Amino acid swaps in a minibinder against ribosomal protein uL24

The target is the large ribosomal subunit protein uL24 from Mycoplasmatota.

Target sequence: MQRIKKGDKVVIIAGKHKQKTGIVLQVFVKEQRAIVEGINMVKRHTKENAQNQKGGIIEKEAPIHLSNLALLDHKAKDVRPVKVKYGTDPKTNKKVRLSRKTNNLVGGQ

Starting minibinder sequence: DPYRYFKRQYRRFKRAARRLRRNEEFMFLKDAFGYLLDIYRDLLESEENNPEALYETKRRLEEVERDLNEIIREAEQ

The two are predicted to dock like this:
Amino acid sequence: MQRIKKGDKVVIIAGKHKQKTGIVLQVFVKEQRAIVEGINMVKRHTKENAQNQKGGIIEKEAPIHLSNLALLDHKAKDVRPVKVKYGTDPKTNKKVRLSRKTNNLVGGQ
Amino acid sequence: DPYRYFKRQYRRFKRAARRLRRNEEFMFLKDAFGYLLDIYRDLLESEENNPEALYETKRRLEEVERDLNEIIREAEQ
């Protein structure tokens, strides 16, 4: 069961990035981690190779454990986590994630 | 029973919210605790065995609990 998906708007629950928000770029289901745009940036050395004669330093997002991410209501202006339930979209007959409080769709979908 | 313990703590935090409703950090963390508590319950009730997710969710609940208790303690000073 995938609670957090690519494209979801999420908030960080704890640690140095607490209360920061961002869009999920990628989910690593096996590791239970996700990449969130612009959050948890780290520096990485790139290898020298035939296409890149000289290595360099780049910044990229490091994965964040899914237990530290909470879904945000797409339409809400605050950054508070929303409790979700599952429903079925009557137009498409597809399973969707809904806010328990507002019945709005949650995440980026 | 960790779930019963966390559920009691969540009720305590909701009561404290009456005094702390203007403290944005407290209100955020209280909602985060409730969110994590639902996930923890769902993992315990799942037929799928996922001990890593259960362990990490429990750890996060404990971390948020400590932060909430600290805010309550500071407000009592």

All structures and binding effects here are model predictions, and experiments might show otherwise.

1. For R60T+E62R, the model expects binding to fall. In the starting design, which is the parent sequence, binder R60 on helix 3 lies against target S67 and N68 and hydrogen-bonds to S67. The shorter threonine hydrogen-bonds to both but packs only against S67. Binder position 62 makes no lasting contact with either side chain. Reduced packing may be the cost, although the two swaps cannot be separated.

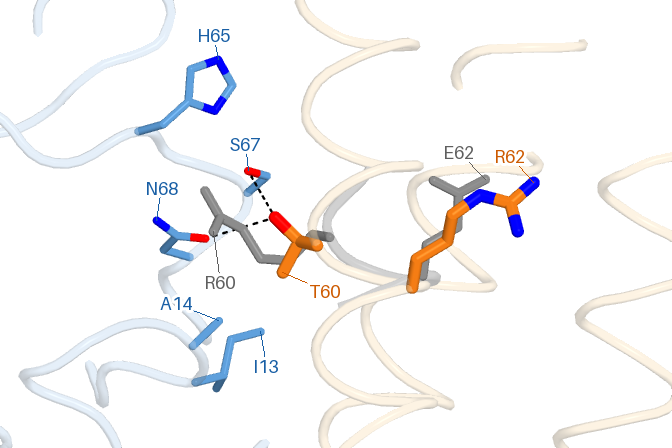
R60T+E62R near target H65, S67 and N68, with old side chains in gray, new ones in orange and target residues in blue. Only one of the repeated predictions is pictured each time, with dashes for its possible hydrogen bonds; the text goes by what most predictions agree on, which may be fewer bonds.

2. The R22D mutant should bind the target about as well as the parent sequence. Binder position 22 lies in a loop, where neither arginine nor aspartate engages the target persistently, which probably explains why reversing the charge matters so little. The swap is not kept.

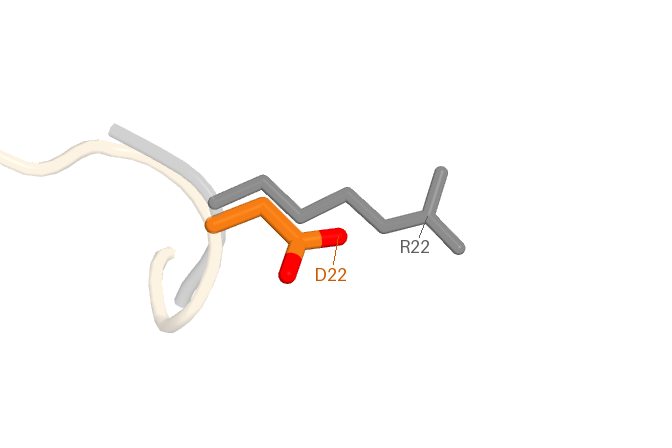
R22D, with no target residue close enough to be drawn.

3. For the D38E+E63V mutant, the predicted affinity declines. On binder helix 2, D38 packs against target K83 and forms a salt bridge with it. The longer glutamate still touches K83 but pairs with target R100 instead. On helix 3, binder E63 rests against target A14, which valine only grazes. Either the shifted salt bridge or the loss of the glutamate could be responsible, and both swaps are dropped.

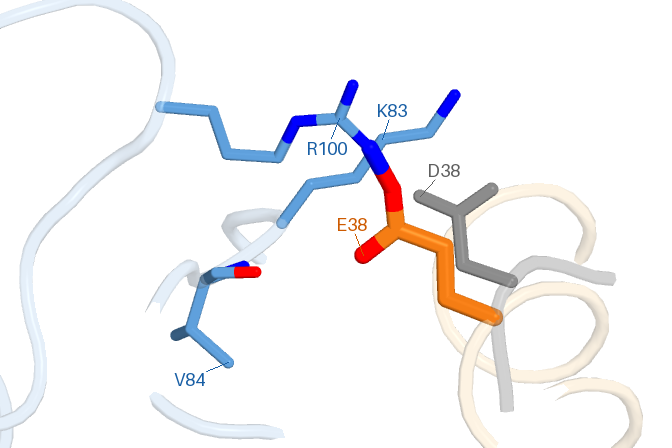
D38E beside target K83, V84 and R100.

4. Y10D is predicted to be an affinity-neutral change. Binder Y10, on helix 1, only brushes target K83, and aspartate makes no stable contact. Elsewhere, binder R60 gains a hydrogen bond to target N68, while binder E24 loses one to target Q19 and binder K14 comes near the like-charged target K83. The tyrosine appears to contribute little, and the parent sequence stays as it is.

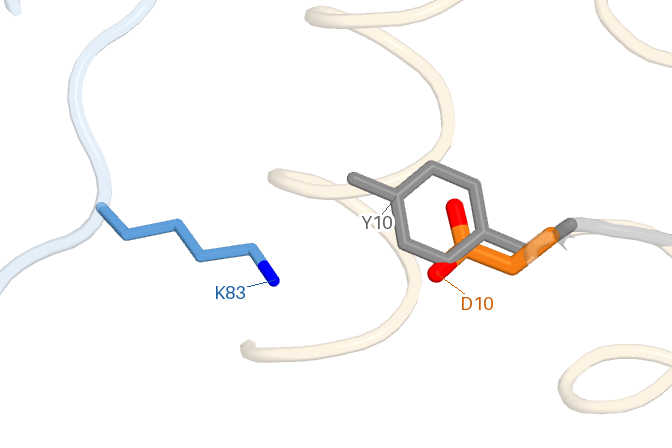
Y10D near target K83.

5. For L36Y, the model expects binding to fall sharply. Binder L36, on helix 2, sits against target I13, a hydrophobic pairing of two aliphatic side chains. With tyrosine, the model cannot place the binder reliably, so the new contacts are unknown. A long, rigid ring with a polar tip plausibly fails to fit where leucine does.

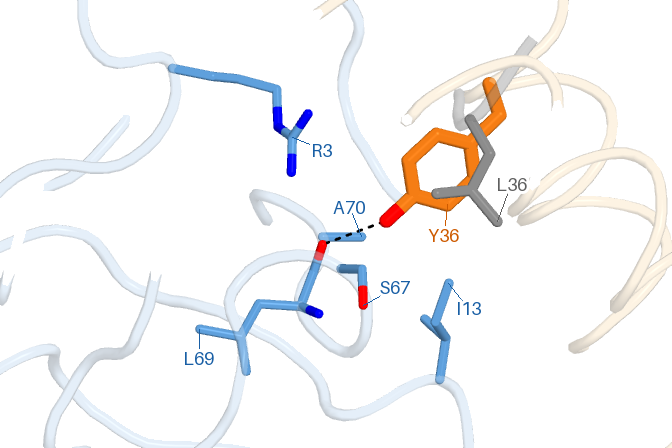
L36Y among target R3, I13, S67 and A70.

6. The F28H+Y35K mutant should bind far less tightly than the parent sequence. Binder F28 fills a largely hydrophobic patch formed by target V11, I13, Q19, V79 and P81. Binder Y35 lies against target A70, P81 and V82 and hydrogen-bonds to R3 and the L71 backbone. The mutant has no dependable docked structure. Both swaps put more polar groups against nonpolar surface, and the lysine adds positive charge near target K83, so either could be at fault.

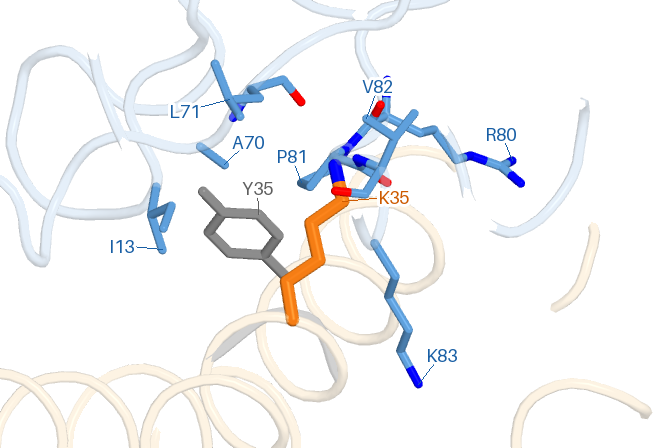
Y35K, superimposed on the parent sequence's pose, near target A70, L71, P81, V82 and K83.

7. For the Y35L mutant, the predicted affinity improves. Leucine gives up the tyrosine's hydrogen bonds to target R3 and L71 and its packing against P81 and V82. It keeps the contact with target A70 and adds one with K83, while binder D31 shifts its packing from target R80 to P81. Those hydrogen bonds therefore seem dispensable, and a compact nonpolar side chain may let helix 2 seat more comfortably. This mutant becomes the parent sequence.

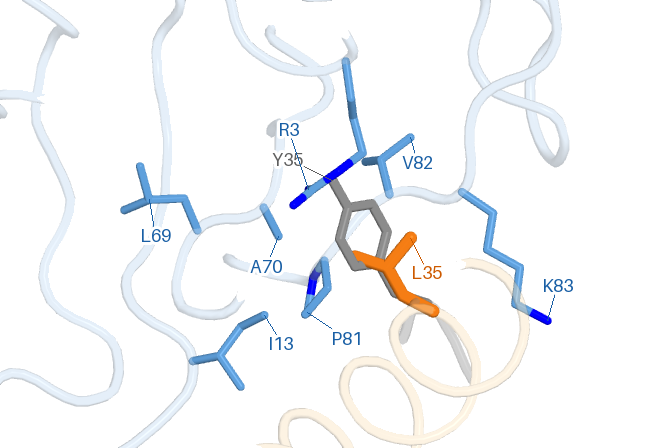
Y35L among target R3, A70, P81, V82 and K83.

8. D31A is predicted to be an affinity-reducing change. Binder D31, on helix 2, forms a salt bridge with target R80 and packs against P81. Alanine has no charge to offer the arginine and hardly reaches the proline. Binder M27 comes to rest on target R80, but that apparently does not make up for the missing ion pair.

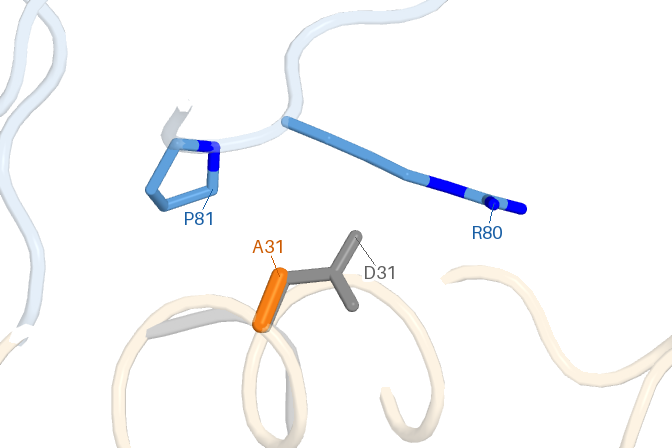
D31A beside target R80 and P81.

9. For L29D, the model expects binding to drop steeply. Binder L29 makes only glancing contact with target I13 and K18, and the aspartate mutant yields no trustworthy complex. Such light contacts do not explain so large an effect. A charge next to the hydrophobic patch may be costly, or the leucine may support the binder's own fold.

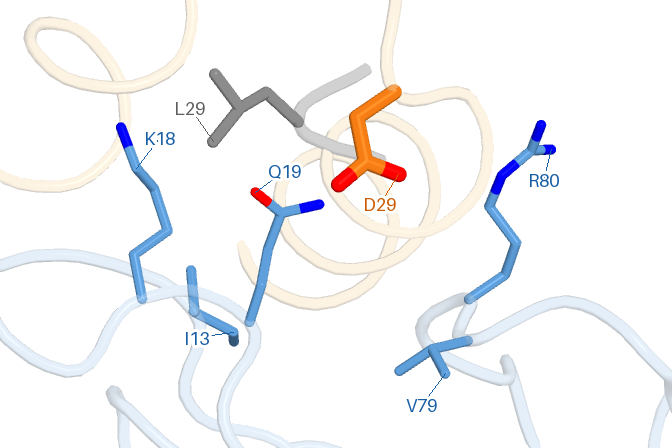
L29D, superimposed on the parent sequence's pose, near target I13, K18 and Q19.

10. The E25Q+L35F mutant should bind much less tightly than the parent sequence. Binder E25 forms a salt bridge with target K18, which neutral glutamine cannot do, and binder L35 packs against target A70 and K83. The mutant's placement is too uncertain to read contacts from. Since the starting design accommodates tyrosine at position 35, ring size alone is an unconvincing explanation, and neither swap can be singled out.

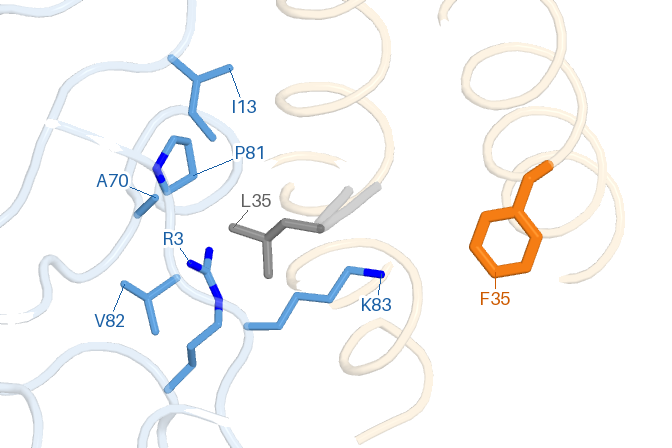
L35F, superimposed on the parent sequence's pose, near target A70, P81 and K83.

11. For the E63A mutant, the predicted affinity declines markedly. In the current parent sequence, binder E63 only skims target A14 and G15, and alanine still skims A14. The contacts do not account for the loss. The glutamate's charge may suit this lysine-rich stretch of the target, an inference that also fits the decline of the earlier mutant carrying E63V.

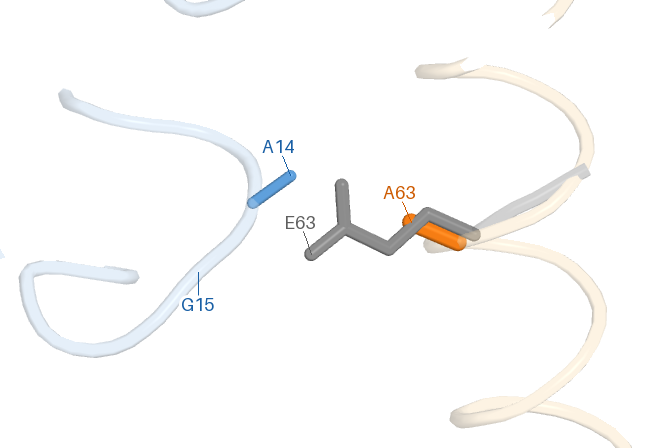
E63A beside target A14 and G15.

12. E25A+L36V is predicted to be a strongly affinity-reducing change, and the model finds no convincing way to dock it. Alanine removes the charge that pairs binder E25 with target K18. Valine is shorter than binder L36 and may fall short of target I13, and its β-branching is less favorable in a helix. Both positions have figured in earlier losses, but their shares in this one are unknown.

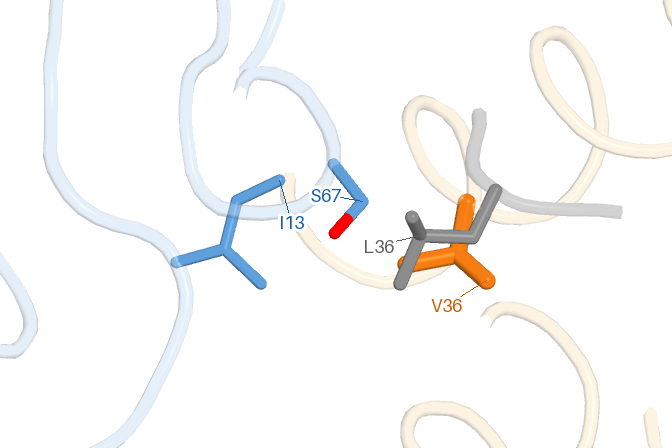
L36V, superimposed on the parent sequence's pose, near target I13 and S67.

13. For E45R+E56Q, the model expects binding to rise. Binder position 45, on helix 2, has no sustained target contact before or after. On helix 3, binder Q56 packs against target H65 just as E56 does, with a similar shape but no charge. The contacts thus offer no explanation, and the gain cannot be assigned to one swap. Both are carried forward with Y35L as the new parent sequence.

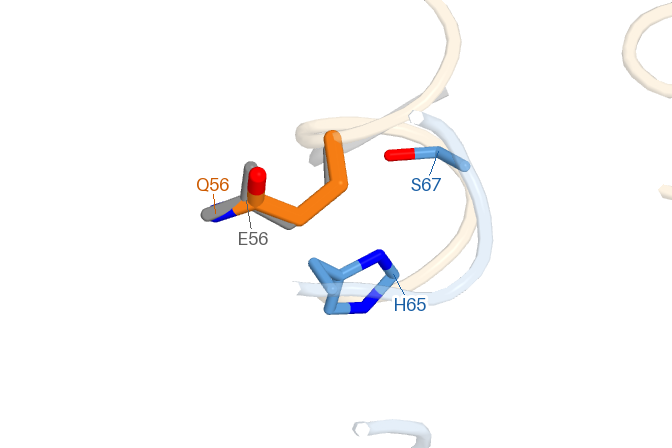
E56Q beside target H65 and S67.

14. The Q56Y+R60V mutant should bind far more weakly than the parent sequence. Binder Q56 lies against target H65, and binder R60 packs against and hydrogen-bonds to both target S67 and N68. No reliable arrangement emerges for the mutant. Valine has neither the reach nor the hydrogen-bond donors of arginine, and tyrosine adds bulk beside the histidine, so either swap could unseat helix 3.

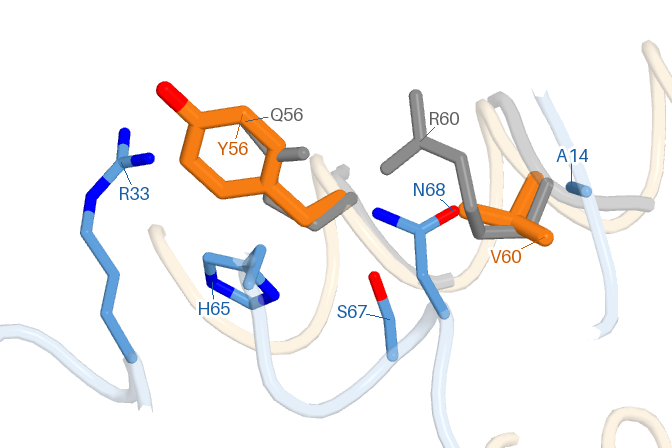
Q56Y+R60V near target R33, H65, S67 and N68.

15. For the F28L mutant, the predicted affinity declines steeply. Leucine retains the phenylalanine's contacts with target V11, Q19, V79 and P81 but no longer reaches I13. Binder D38 also stops packing against target K83, and added contacts from binder E25 and M27 do not appear to compensate. Hydrophobicity alone seems insufficient here, probably because the broad aromatic ring is needed to span the patch.

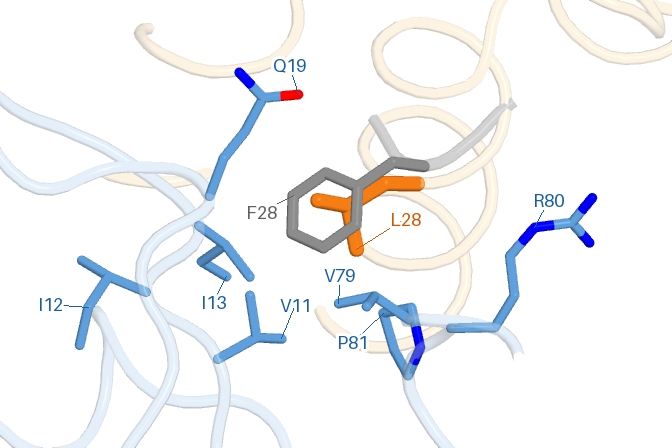
F28L among target V11, I13, Q19, V79 and P81.

16. A32M is predicted to be a strongly affinity-reducing change. Binder A32 lies between F28 and L36 on the same face of helix 2, with its methyl group against target I13. The methionine mutant cannot be positioned with confidence. The helix likely approaches the target so closely here that a long side chain has no room, even a nonpolar one.

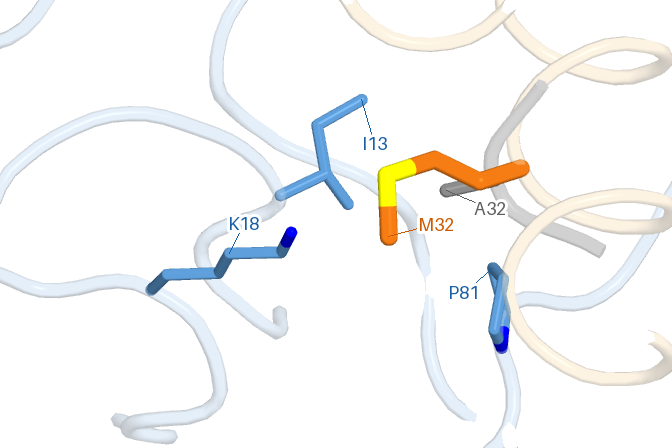
A32M near target I13, K18 and P81.

17. For R60H, the model expects binding to fall substantially. Like the arginine, histidine packs against and hydrogen-bonds to target S67 and N68, and it also touches A14. Binder E52 gains a salt bridge with target R33. These contacts do not explain the outcome. Arginine's length or positive charge may matter, consistent with the losses in the mutants carrying threonine or valine here.

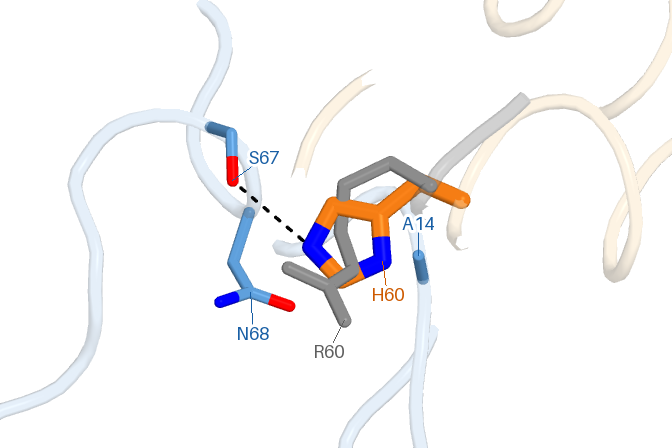
R60H beside target A14, S67 and N68.

18. The Q56R mutant should bind far less tightly than the parent sequence. Arginine packs against target H65 as glutamine does, and binder E25 and L29 gain contacts with target K18, so the contacts again leave the loss unexplained. The larger, positively charged side chain may sit poorly beside the histidine on an already basic target. The swap is not kept.

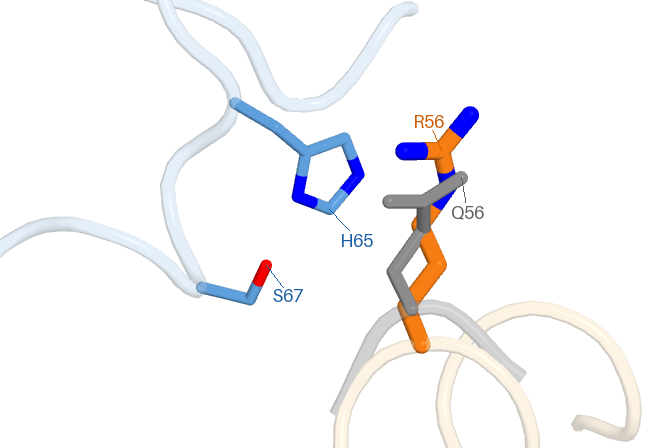
Q56R beside target H65 and S67.

The best design carries Y35L+E45R+E56Q. It is predicted to bind far better than the starting design, and its interface is modelled with confidence.

Final minibinder sequence: DPYRYFKRQYRRFKRAARRLRRNEEFMFLKDAFGLLLDIYRDLLRSEENNPEALYQTKRRLEEVERDLNEIIREAEQ

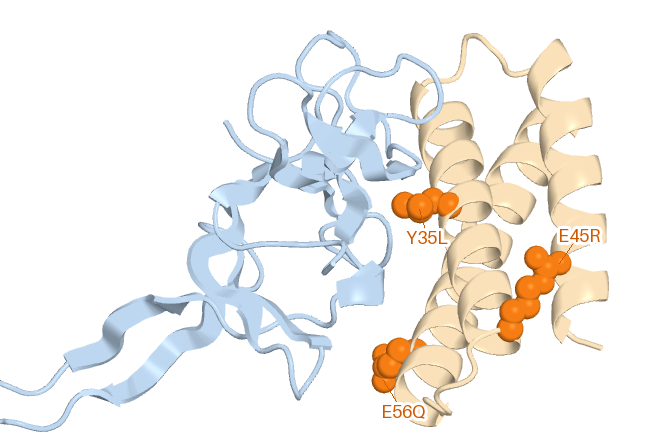
The whole final complex, with the target in pale blue, the binder in pale orange and the side chains that differ from the start as orange spheres.

Against this target, the predictions favor a closely fitted nonpolar face on binder helix 2. It has an aromatic F28 across the target patch of V11, I13, Q19, V79 and P81, a small A32 and an aliphatic L36 against target I13, and leucine in preference to tyrosine at position 35, against target A70 and K83. Binder L29 is worth keeping despite its light contact.

Around this face, the predictions favor acidic binder residues opposite the target's basic ones. D31 pairs with target R80, D38 with target K83 and R100, and D67 with target K18, although only D31 is tested alone and D67 is never varied. On binder helix 3, they favor R60 against target S67 and N68, glutamate at position 63, and a medium-sized polar residue at position 56 against target H65. The advantage of Q56 is seen only together with R45.

The predictions argue against extra bulk at binder positions 32 and 36, leucine in place of the ring at 28, a negative charge at 29, arginine at 56, and removal of the charges at 31, 60 or 63. Mutants that neutralize E25 also fare badly, though always alongside another swap. Binder positions 10 and 22, which make little or no target contact, each accept aspartate with no clear change in predicted binding.